# Substitutions in a minibinder against ORF044

The surface of ORF044 covered by this minibinder has two parts. One is a long helix whose exposed leucines, valines and isoleucines form a greasy stripe, bordered by glutamines and charged residues. The other is a patch of strands and loops from the beginning of the target's chain. The binder, 77 residues long, laid its two helices along the stripe, while the region around their connecting loop met the patch.

Target sequence: MTVYYSYNGQPYLVMDYEDLKKLPSQVTQIKPPEGIYAPYYFDENQGAWIGSTKQEFEEKLPKDTAVNNDLLISQLTAKVALQESQITQLKGLVSQLTLEIAQLKGGASG

Starting binder sequence: MSLEERIEELERRLEQVVREYDETERNSLEFFSFFKAGKPAWPKSWIDRANRYFQRKIKELMRRALEIKRELEEVAS

Predicted complex (target, then binder):
Amino acid sequence: MTVYYSYNGQPYLVMDYEDLKKLPSQVTQIKPPEGIYAPYYFDENQGAWIGSTKQEFEEKLPKDTAVNNDLLISQLTAKVALQESQITQLKGLVSQLTLEIAQLKGGASG
Amino acid sequence: MSLEERIEELERRLEQVVREYDETERNSLEFFSFFKAGKPAWPKSWIDRANRYFQRKIKELMRRALEIKRELEEVAS
């Protein structure tokens, strides 16, 4: 699974071959760095992202758009929290099995 | 198959589950980080598809881990 970024910073999640067919022609695997904000773009000549500061980004946001984004982020955060809870449950099971396998191979010290 | 060979197979299968859940967790965190940082958002339909993908993958990994658990209990009995 790979994330590609169009030159205007739009992410594309590639999970299978059909996703590859949907990519725009101009993409990079180089992740936009932390600390830059929209509007940003990938400059092919520099091989780097050029973008706004946090302050510049926040000054350009419509106020009602910021409220709508917060609600969407809250809903997605709840879904991610559910996924992390499920992964934590899986990690607990794996830890138990790892210990049991070690005990079978040579006891607790093995 | 000998007892040792069964244990080694179960260990190898468990190691694969670990690699895949580490990859899945990493990809999930990276995918959703863009929304928290105010970066351009994917369309809602892509977000929903990605959520279904991660749910499907986590469910598959849990099923595989539970199968390993059952087989290990047979070996240990």
């Amino acid at each position: 699974m790979t994330v590609y970024y169009s030159y205007n910073g739009q992410p594309y999640l590639v999970m299978d071959y059909e996703d590859l067919k949907k990519l725009p022609s101009q993409v990079t695997q180089i992740k936009p760095p932390e600390g830059i904000y929209a509007p940003y773009y990938f400059d092919e000549n520099q091989g780097a992202w050029i973008g706004s500061t946090k302050q510049e980004f926040e000054e350009k946001l419509p106020k009602d758009t910021a409220v709508n984004n917060d609600l969407l982020i809250s809903q997605l955060t709840a879904k991610v929290a559910l996924q992390e809870s499920q992964i934590t449950q899986l990690k607990g099971l794996v830890s138990q099995l790892t210990l049991e396998i070690a005990q079978l191979k040579g006891g607790a010290s093995g | 198959m000998s007892l040792e060979e069964r244990i080694e197979e179960l260990e190898r299968r468990l190691e694969q589950v670990v690699r895949e859940y580490d990859e899945t967790e990493r990809n999930s965190l990276e995918f959703f980080s863009f929304f928290k940082a105010g970066k351009p958002a994917w369309p809602k339909s892509w977000i929903d598809r990605a959520n279904r993908y991660f749910q499907r993958k986590i469910k598959e990994l849990m099923r595989r881990a539970l199968e390993i658990k059952r087989e290990l209990e047979e070996v240990a009995s």

All structures and outcomes here were computed, so they are plausible predictions that no measurement has verified. Each step made a substitution in the template, meaning the best design so far, and was judged against it.

## Step 1: F31L

With F31L, in its first helix, the binder was predicted to bind about as well as before. The phenylalanine had rested against L13 on a target strand, whereas the smaller leucine only grazed target V3. Elsewhere, binder E30 gained a salt bridge to target K31, and binder I47 lost contact with target L76. These changes may have offset one another, and the template kept F31.

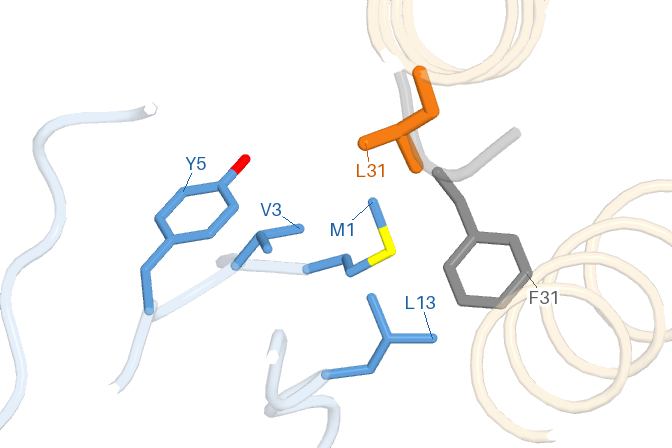
F31L beside target M1, V3, Y5 and L13, with the old side chain in gray, the new one in orange and target residues in blue. Only one of the repeated predictions is pictured each time, with dashes for its possible hydrogen bonds; the description keeps to bonds found in a majority of the models.

## Step 2: L14E

L14E, also in the first helix, left predicted binding essentially unchanged. Leucine had sat against V94, L97 and T98 on the target helix. Glutamate kept the V94 contact, reached target I101 and hydrogen-bonded to T98. A charge is usually costly on a greasy surface, but the threonine hydroxyl may have offered enough compensation. The substitution was not kept.

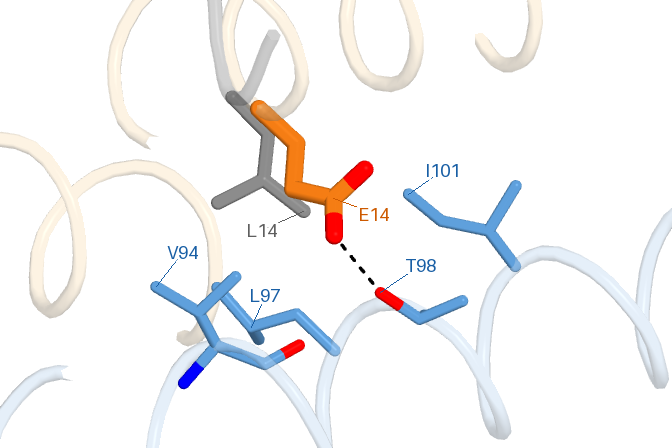
L14E with target V94, L97, T98 and I101.

## Step 3: K69V

The K69V variant, altered in the second helix, was predicted to bind worse and was set aside. Lysine had lain against target L93 and L97, a reminder that its long carbon chain can serve as a hydrophobic surface. Valine is shorter and less comfortable in a helix, and either property could have mattered. The variant could not be placed reliably, so its contacts are unknown.

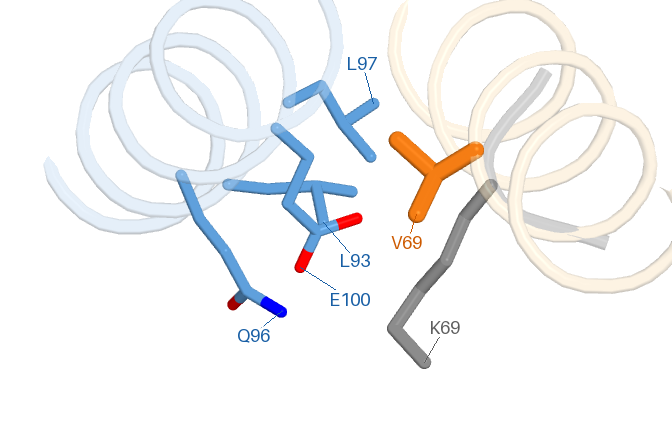
K69V, with the variant overlaid on the earlier design's pose, near target L93, Q96, L97 and E100.

## Step 4: E11Q

Predicted binding held steady with E11Q. In the first helix, glutamate had touched target I101 and formed a salt bridge with target K105. Glutamine preserved the I101 contact and hydrogen-bonded to K105 instead, while binder Q55 lost its hydrogen bond to target Q86. A neutral partner for the lysine seemed sufficient, though the template retained E11.

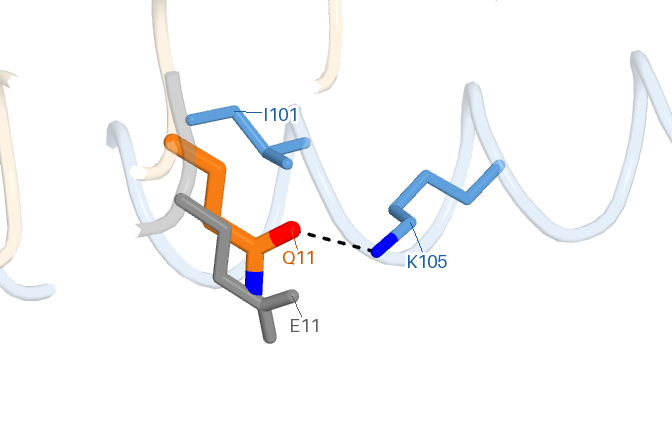
E11Q next to target I101 and K105.

## Step 5: L3R

With L3R, near the start of the first helix, the design was predicted to bind better. Leucine had made no consistent contact with the target, and arginine only brushed target L104. Arginine may suit an exposed site better than a greasy residue does, but the contacts did not explain the gain. This variant became the template.

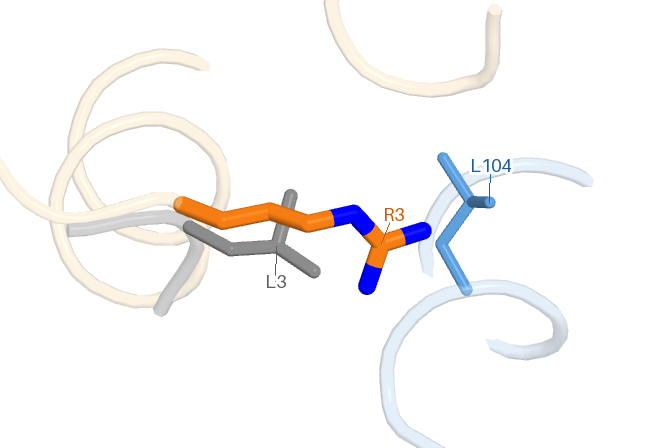
L3R near target L104, with the old binder overlaid on the new pose.

## Step 6: I58K

The I58K variant was predicted to bind far worse. From the middle of the second helix, isoleucine had nestled against target Q83, Q86 and I87. No dependable arrangement emerged for the lysine variant. A likely reason is that it put a charge, which needs water or a compensating partner, into a closely packed part of the interface. I58 stayed.

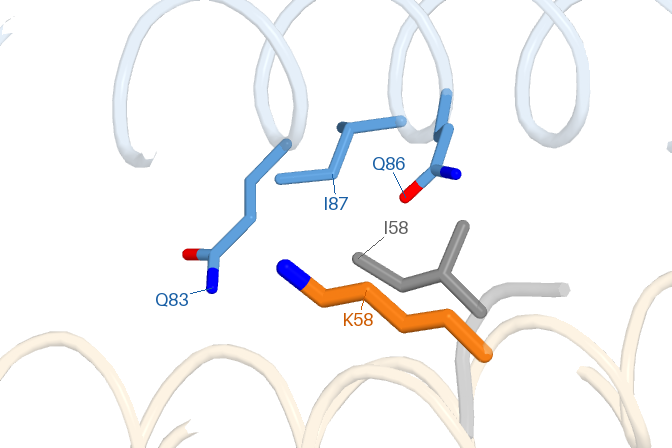
I58K with target Q83, Q86 and I87.

## Step 7: K39S

K39S, in the binder's loop, made no clear difference to predicted binding. Lysine had hydrogen-bonded to the backbone of target P33, while the short serine found no lasting partner. Meanwhile, binder W42 replaced binder F34 against target Y5. The lysine's hydrogen bond appeared dispensable here, but the template stayed as it was.

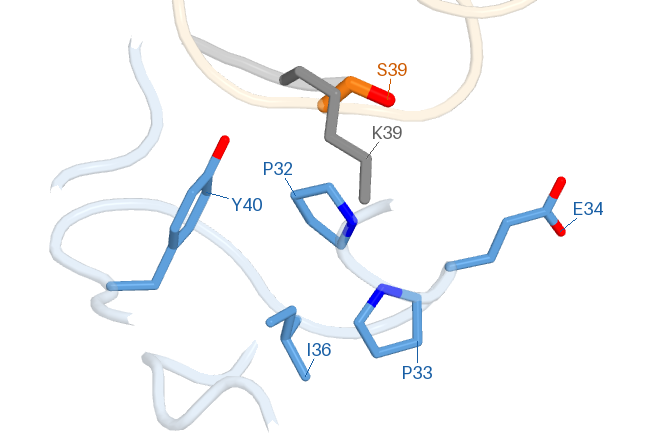
K39S alongside target P32, P33, E34, I36 and Y40.

## Step 8: Y53F

The design carrying Y53F was predicted to bind much like the template and was not adopted. This substitution in the second helix removed only a hydroxyl group, and both rings leaned on target M15. Methionine pairs well with aromatic rings, so the feature that mattered was probably preserved.

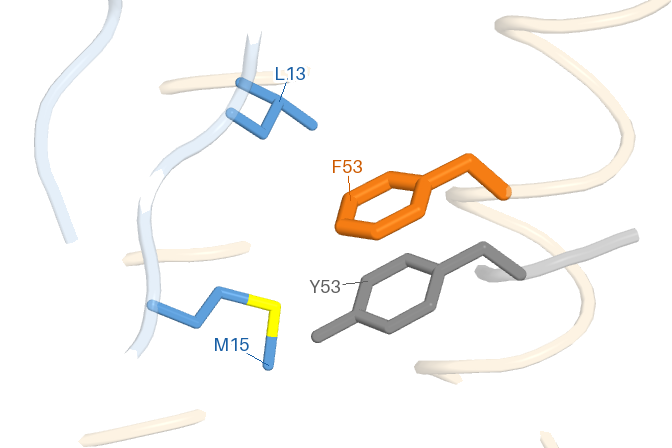
Y53F beside target L13 and M15.

## Step 9: A37V

A37V, at the end of the first helix, neither raised nor lowered predicted binding appreciably. Alanine had skimmed E34 in a target loop, and valine skimmed both that residue and target Y37. Such glancing contacts presumably buried too little surface to count, and alanine remained.

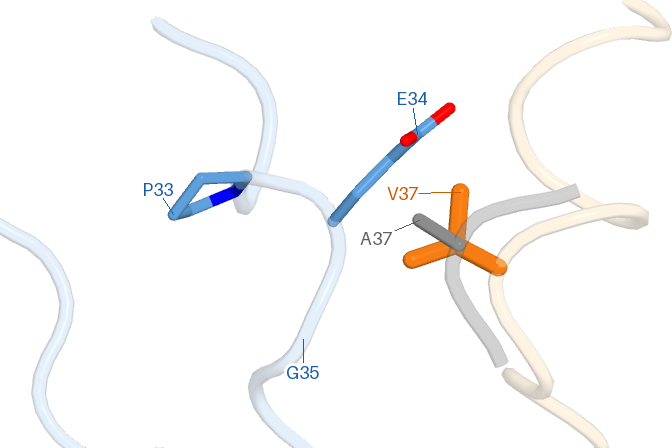
A37V near target P33, E34 and G35.

## Step 10: E30P

With E30P, the binder was predicted to bind worse. Glutamate had no regular target partner in this template, and proline made only faint contact with target P32. However, the binder shifted, and its F31, F32 and F34 came away from target L13, L76 and Y5, respectively. Proline lacks the backbone amide hydrogen that a helix relies on, so it may have distorted the first helix just ahead of these aromatic residues. The substitution was dropped.

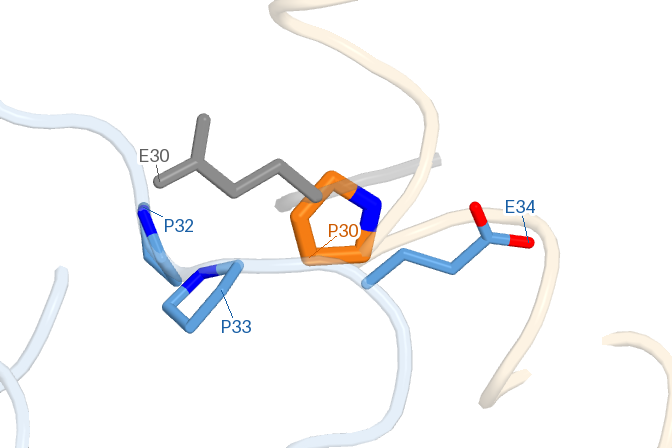
E30P with target P32, P33 and E34, the old binder superimposed on the new pose.

## Step 11: S28I

S28I, in the first helix, gave a design predicted to bind better. Serine had hydrogen-bonded to target Q83, whereas isoleucine fitted against both Q83 and target V80. Binder E25 also gained contact with target E84, and binder D48 lost its salt bridge to target K79. Covering more of the greasy stripe plausibly outweighed the lost polar bonds, whose partners can often bond to water instead. S28I joined L3R in the template.

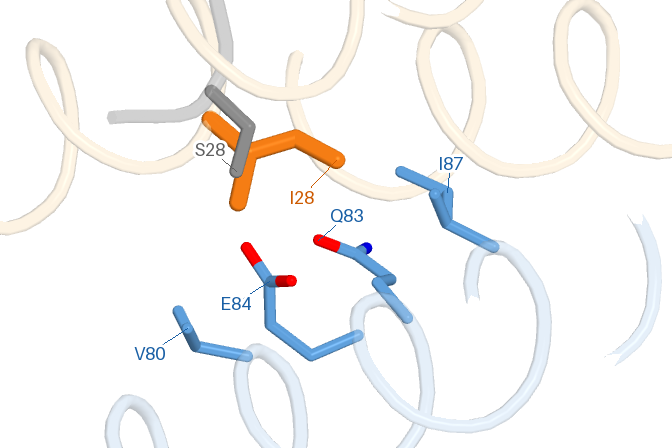
S28I among target V80, Q83, E84 and I87.

## Step 12: Y53F

Tried on the updated template, Y53F again left predicted binding about level. This time tyrosine had touched target M1 and M15 and hydrogen-bonded to the M1 backbone. Phenylalanine lost the bond but kept both contacts, suggesting that the hydroxyl added little even when it had a partner. Y53 was retained.

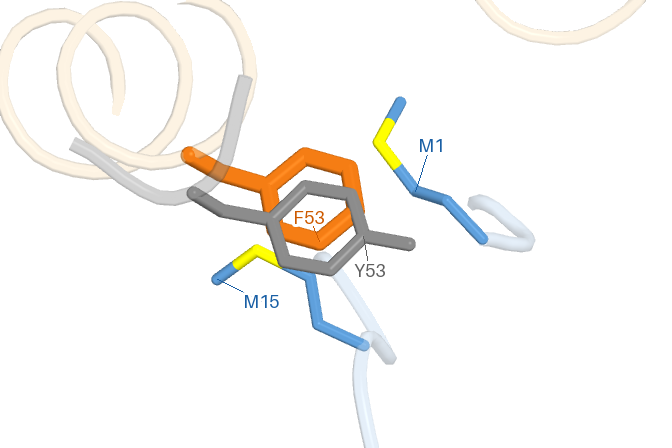
Y53F next to target M1 and M15.

## Step 13: E11K

The charge reversal E11K was predicted to bind about equally well. Lysine still lay against target I101, but the salt bridge to target K105 gave way to two positive charges close together. Binder E8, a helical turn away, formed its own bridge to K105 and may have cushioned the change. As with E11Q, the I101 contact survived and the variant was not carried forward.

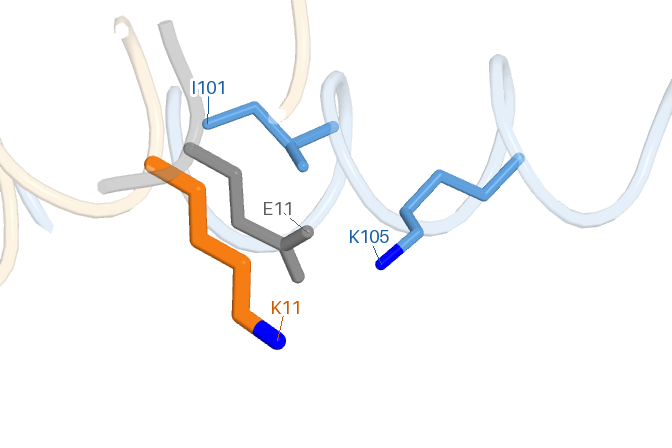
E11K with target I101 and K105.

## Step 14: F34D

Little changed in predicted binding with F34D, late in the first helix. The phenylalanine ring had rested on target Y5, while aspartate met target K31 and formed a salt bridge. With both an aromatic and a charged neighbour in reach, this position apparently could trade one kind of interaction for another. The template kept F34.

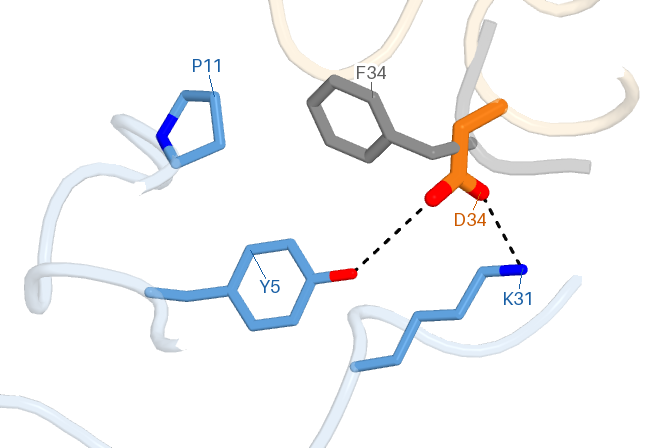
F34D near target Y5, P11 and K31.

## Step 15: F35V

The F35V variant was predicted to bind better. Both side chains, near the end of the first helix, sat against target L76. The differences lay elsewhere: binder K44 gained contact with target L72, and binder Y53 parted from target M1. The smaller valine may have let this end of the binder settle closer to the target helix, although the contacts did not establish that. F35V was carried forward.

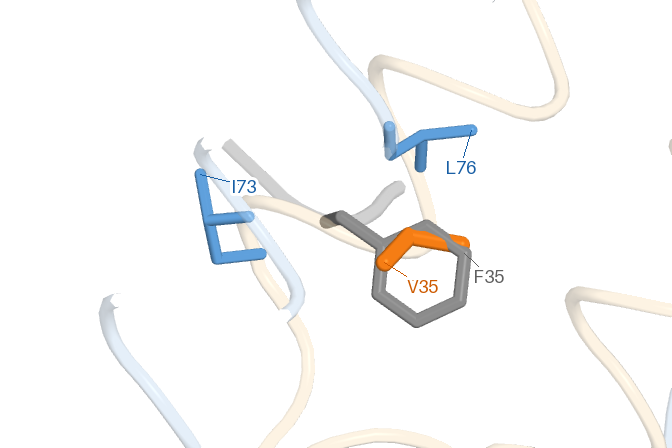
F35V beside target I73 and L76, with the old binder overlaid on the new pose.

## Step 16: P40K

P40K, in the loop, was predicted to bind on a par with the template. Proline had touched target G9, and lysine hydrogen-bonded to that residue's backbone. Binder K39 exchanged a bond to the backbone of target I36 for one to target P32, and binder W42 lost target V3. The loop seemed to rearrange its contacts without net benefit, so P40 stayed.

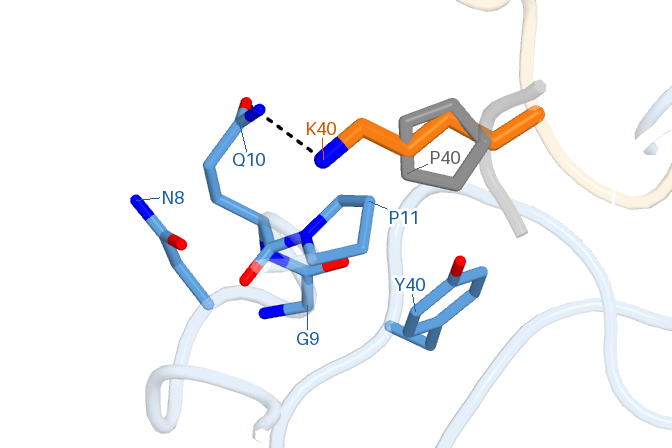
P40K with target N8, G9, Q10, P11 and Y40.

## Step 17: P40M

P40M had no appreciable effect on predicted binding. Methionine lay against target P11 where proline had met target G9, and binder K39 and W42 changed contacts just as they had with P40K. Those shared changes probably reflected the removal of proline more than the identity of its replacement. The template was unchanged.

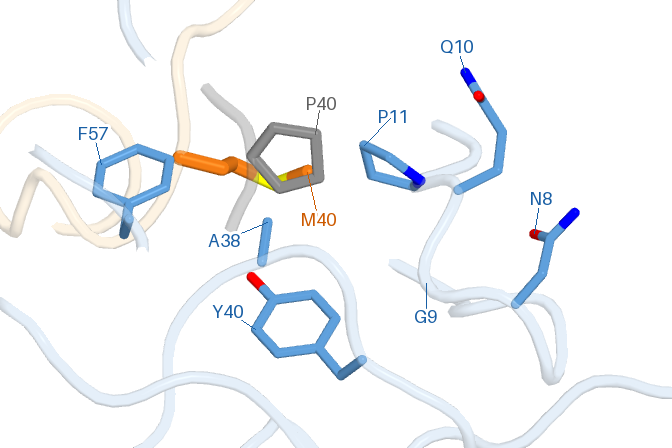
P40M alongside target N8, G9, Q10, P11, A38, Y40 and F57.

## Step 18: W42F

With W42F, also in the loop, the design was predicted to bind about the same. Tryptophan had spanned V3, P11 and L13 on the target's strands, while phenylalanine reached only P11. Binder K44 also lost target L72, and binder W46 lost target L13. The contacts did not explain why these losses cost so little. W42 remained.

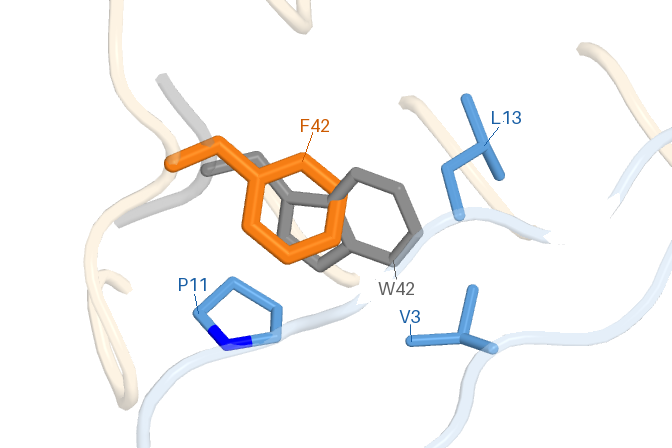
W42F with target V3, P11 and L13.

## Step 19: F34E

F34E left predicted binding roughly where it was and was not kept. In this template, phenylalanine had touched target M1 and V3. Glutamate instead formed a salt bridge with target K31, and binder K39 gained contact with target P33. As with F34D, a charge pair appeared to stand in for the ring's contacts.

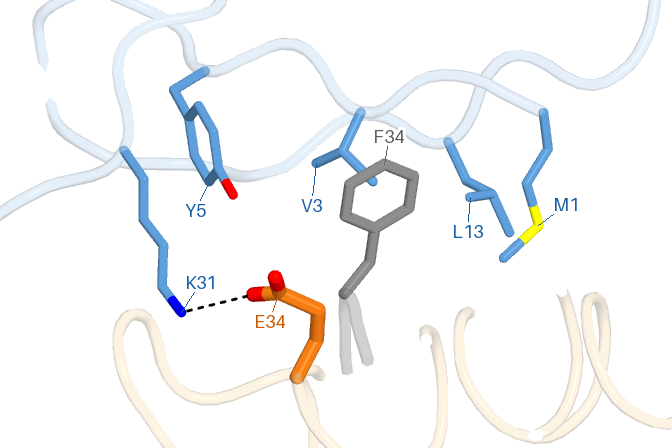
F34E near target M1, V3, Y5, L13 and K31.

## The resulting design: L3R + S28I + F35V

The best design combined L3R + S28I + F35V. It was predicted to bind far better than the starting binder, and its interface was modelled with confidence.

Final binder sequence: MSREERIEELERRLEQVVREYDETERNILEFFSFVKAGKPAWPKSWIDRANRYFQRKIKELMRRALEIKRELEEVAS

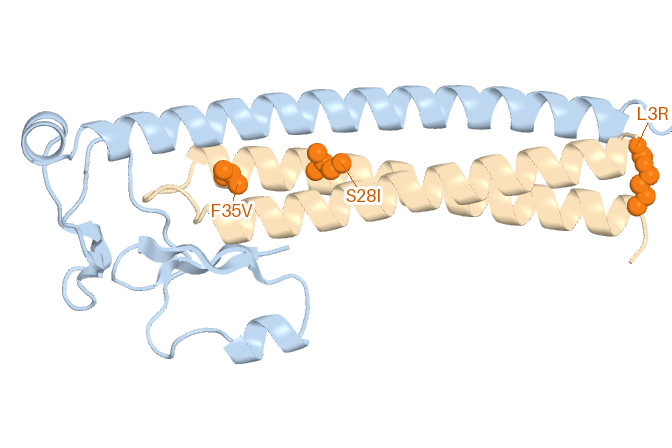
The whole final complex, with the target in pale blue, the binder in pale orange and the side chains from L3R + S28I + F35V as orange spheres.

## What ORF044 wants from a binder

The predictions favored hydrophobic coverage of the target's long helix. The clearest evidence came from the stretch between target V80 and I87, where isoleucine did better than serine at binder position 28 and far better than lysine at 58. Further along, binder Y21, L61 and M62 covered target L90, while binder I7 and L72 met target L104, though these positions were never varied. Size had to suit the site: a compact valine was preferred to phenylalanine at binder position 35, against target L76, and a long lysine to valine at 69, across target L93 and L97. At the fringe, arginine was favored over leucine at binder position 3.

Other binder positions were more permissive. Position 11 accepted a negative, neutral or positive side chain, each reaching target I101, and position 14 tolerated a glutamate bonded to target T98. Facing the strands and loops, position 34 could be aromatic or acidic, and the substitutions at 31, 37, 39, 40, 42 and 53 made little predicted difference.

The changes to avoid, according to the predictions, were a positive charge at binder position 58, a proline within the helix at 30, and a short, branched side chain at 69.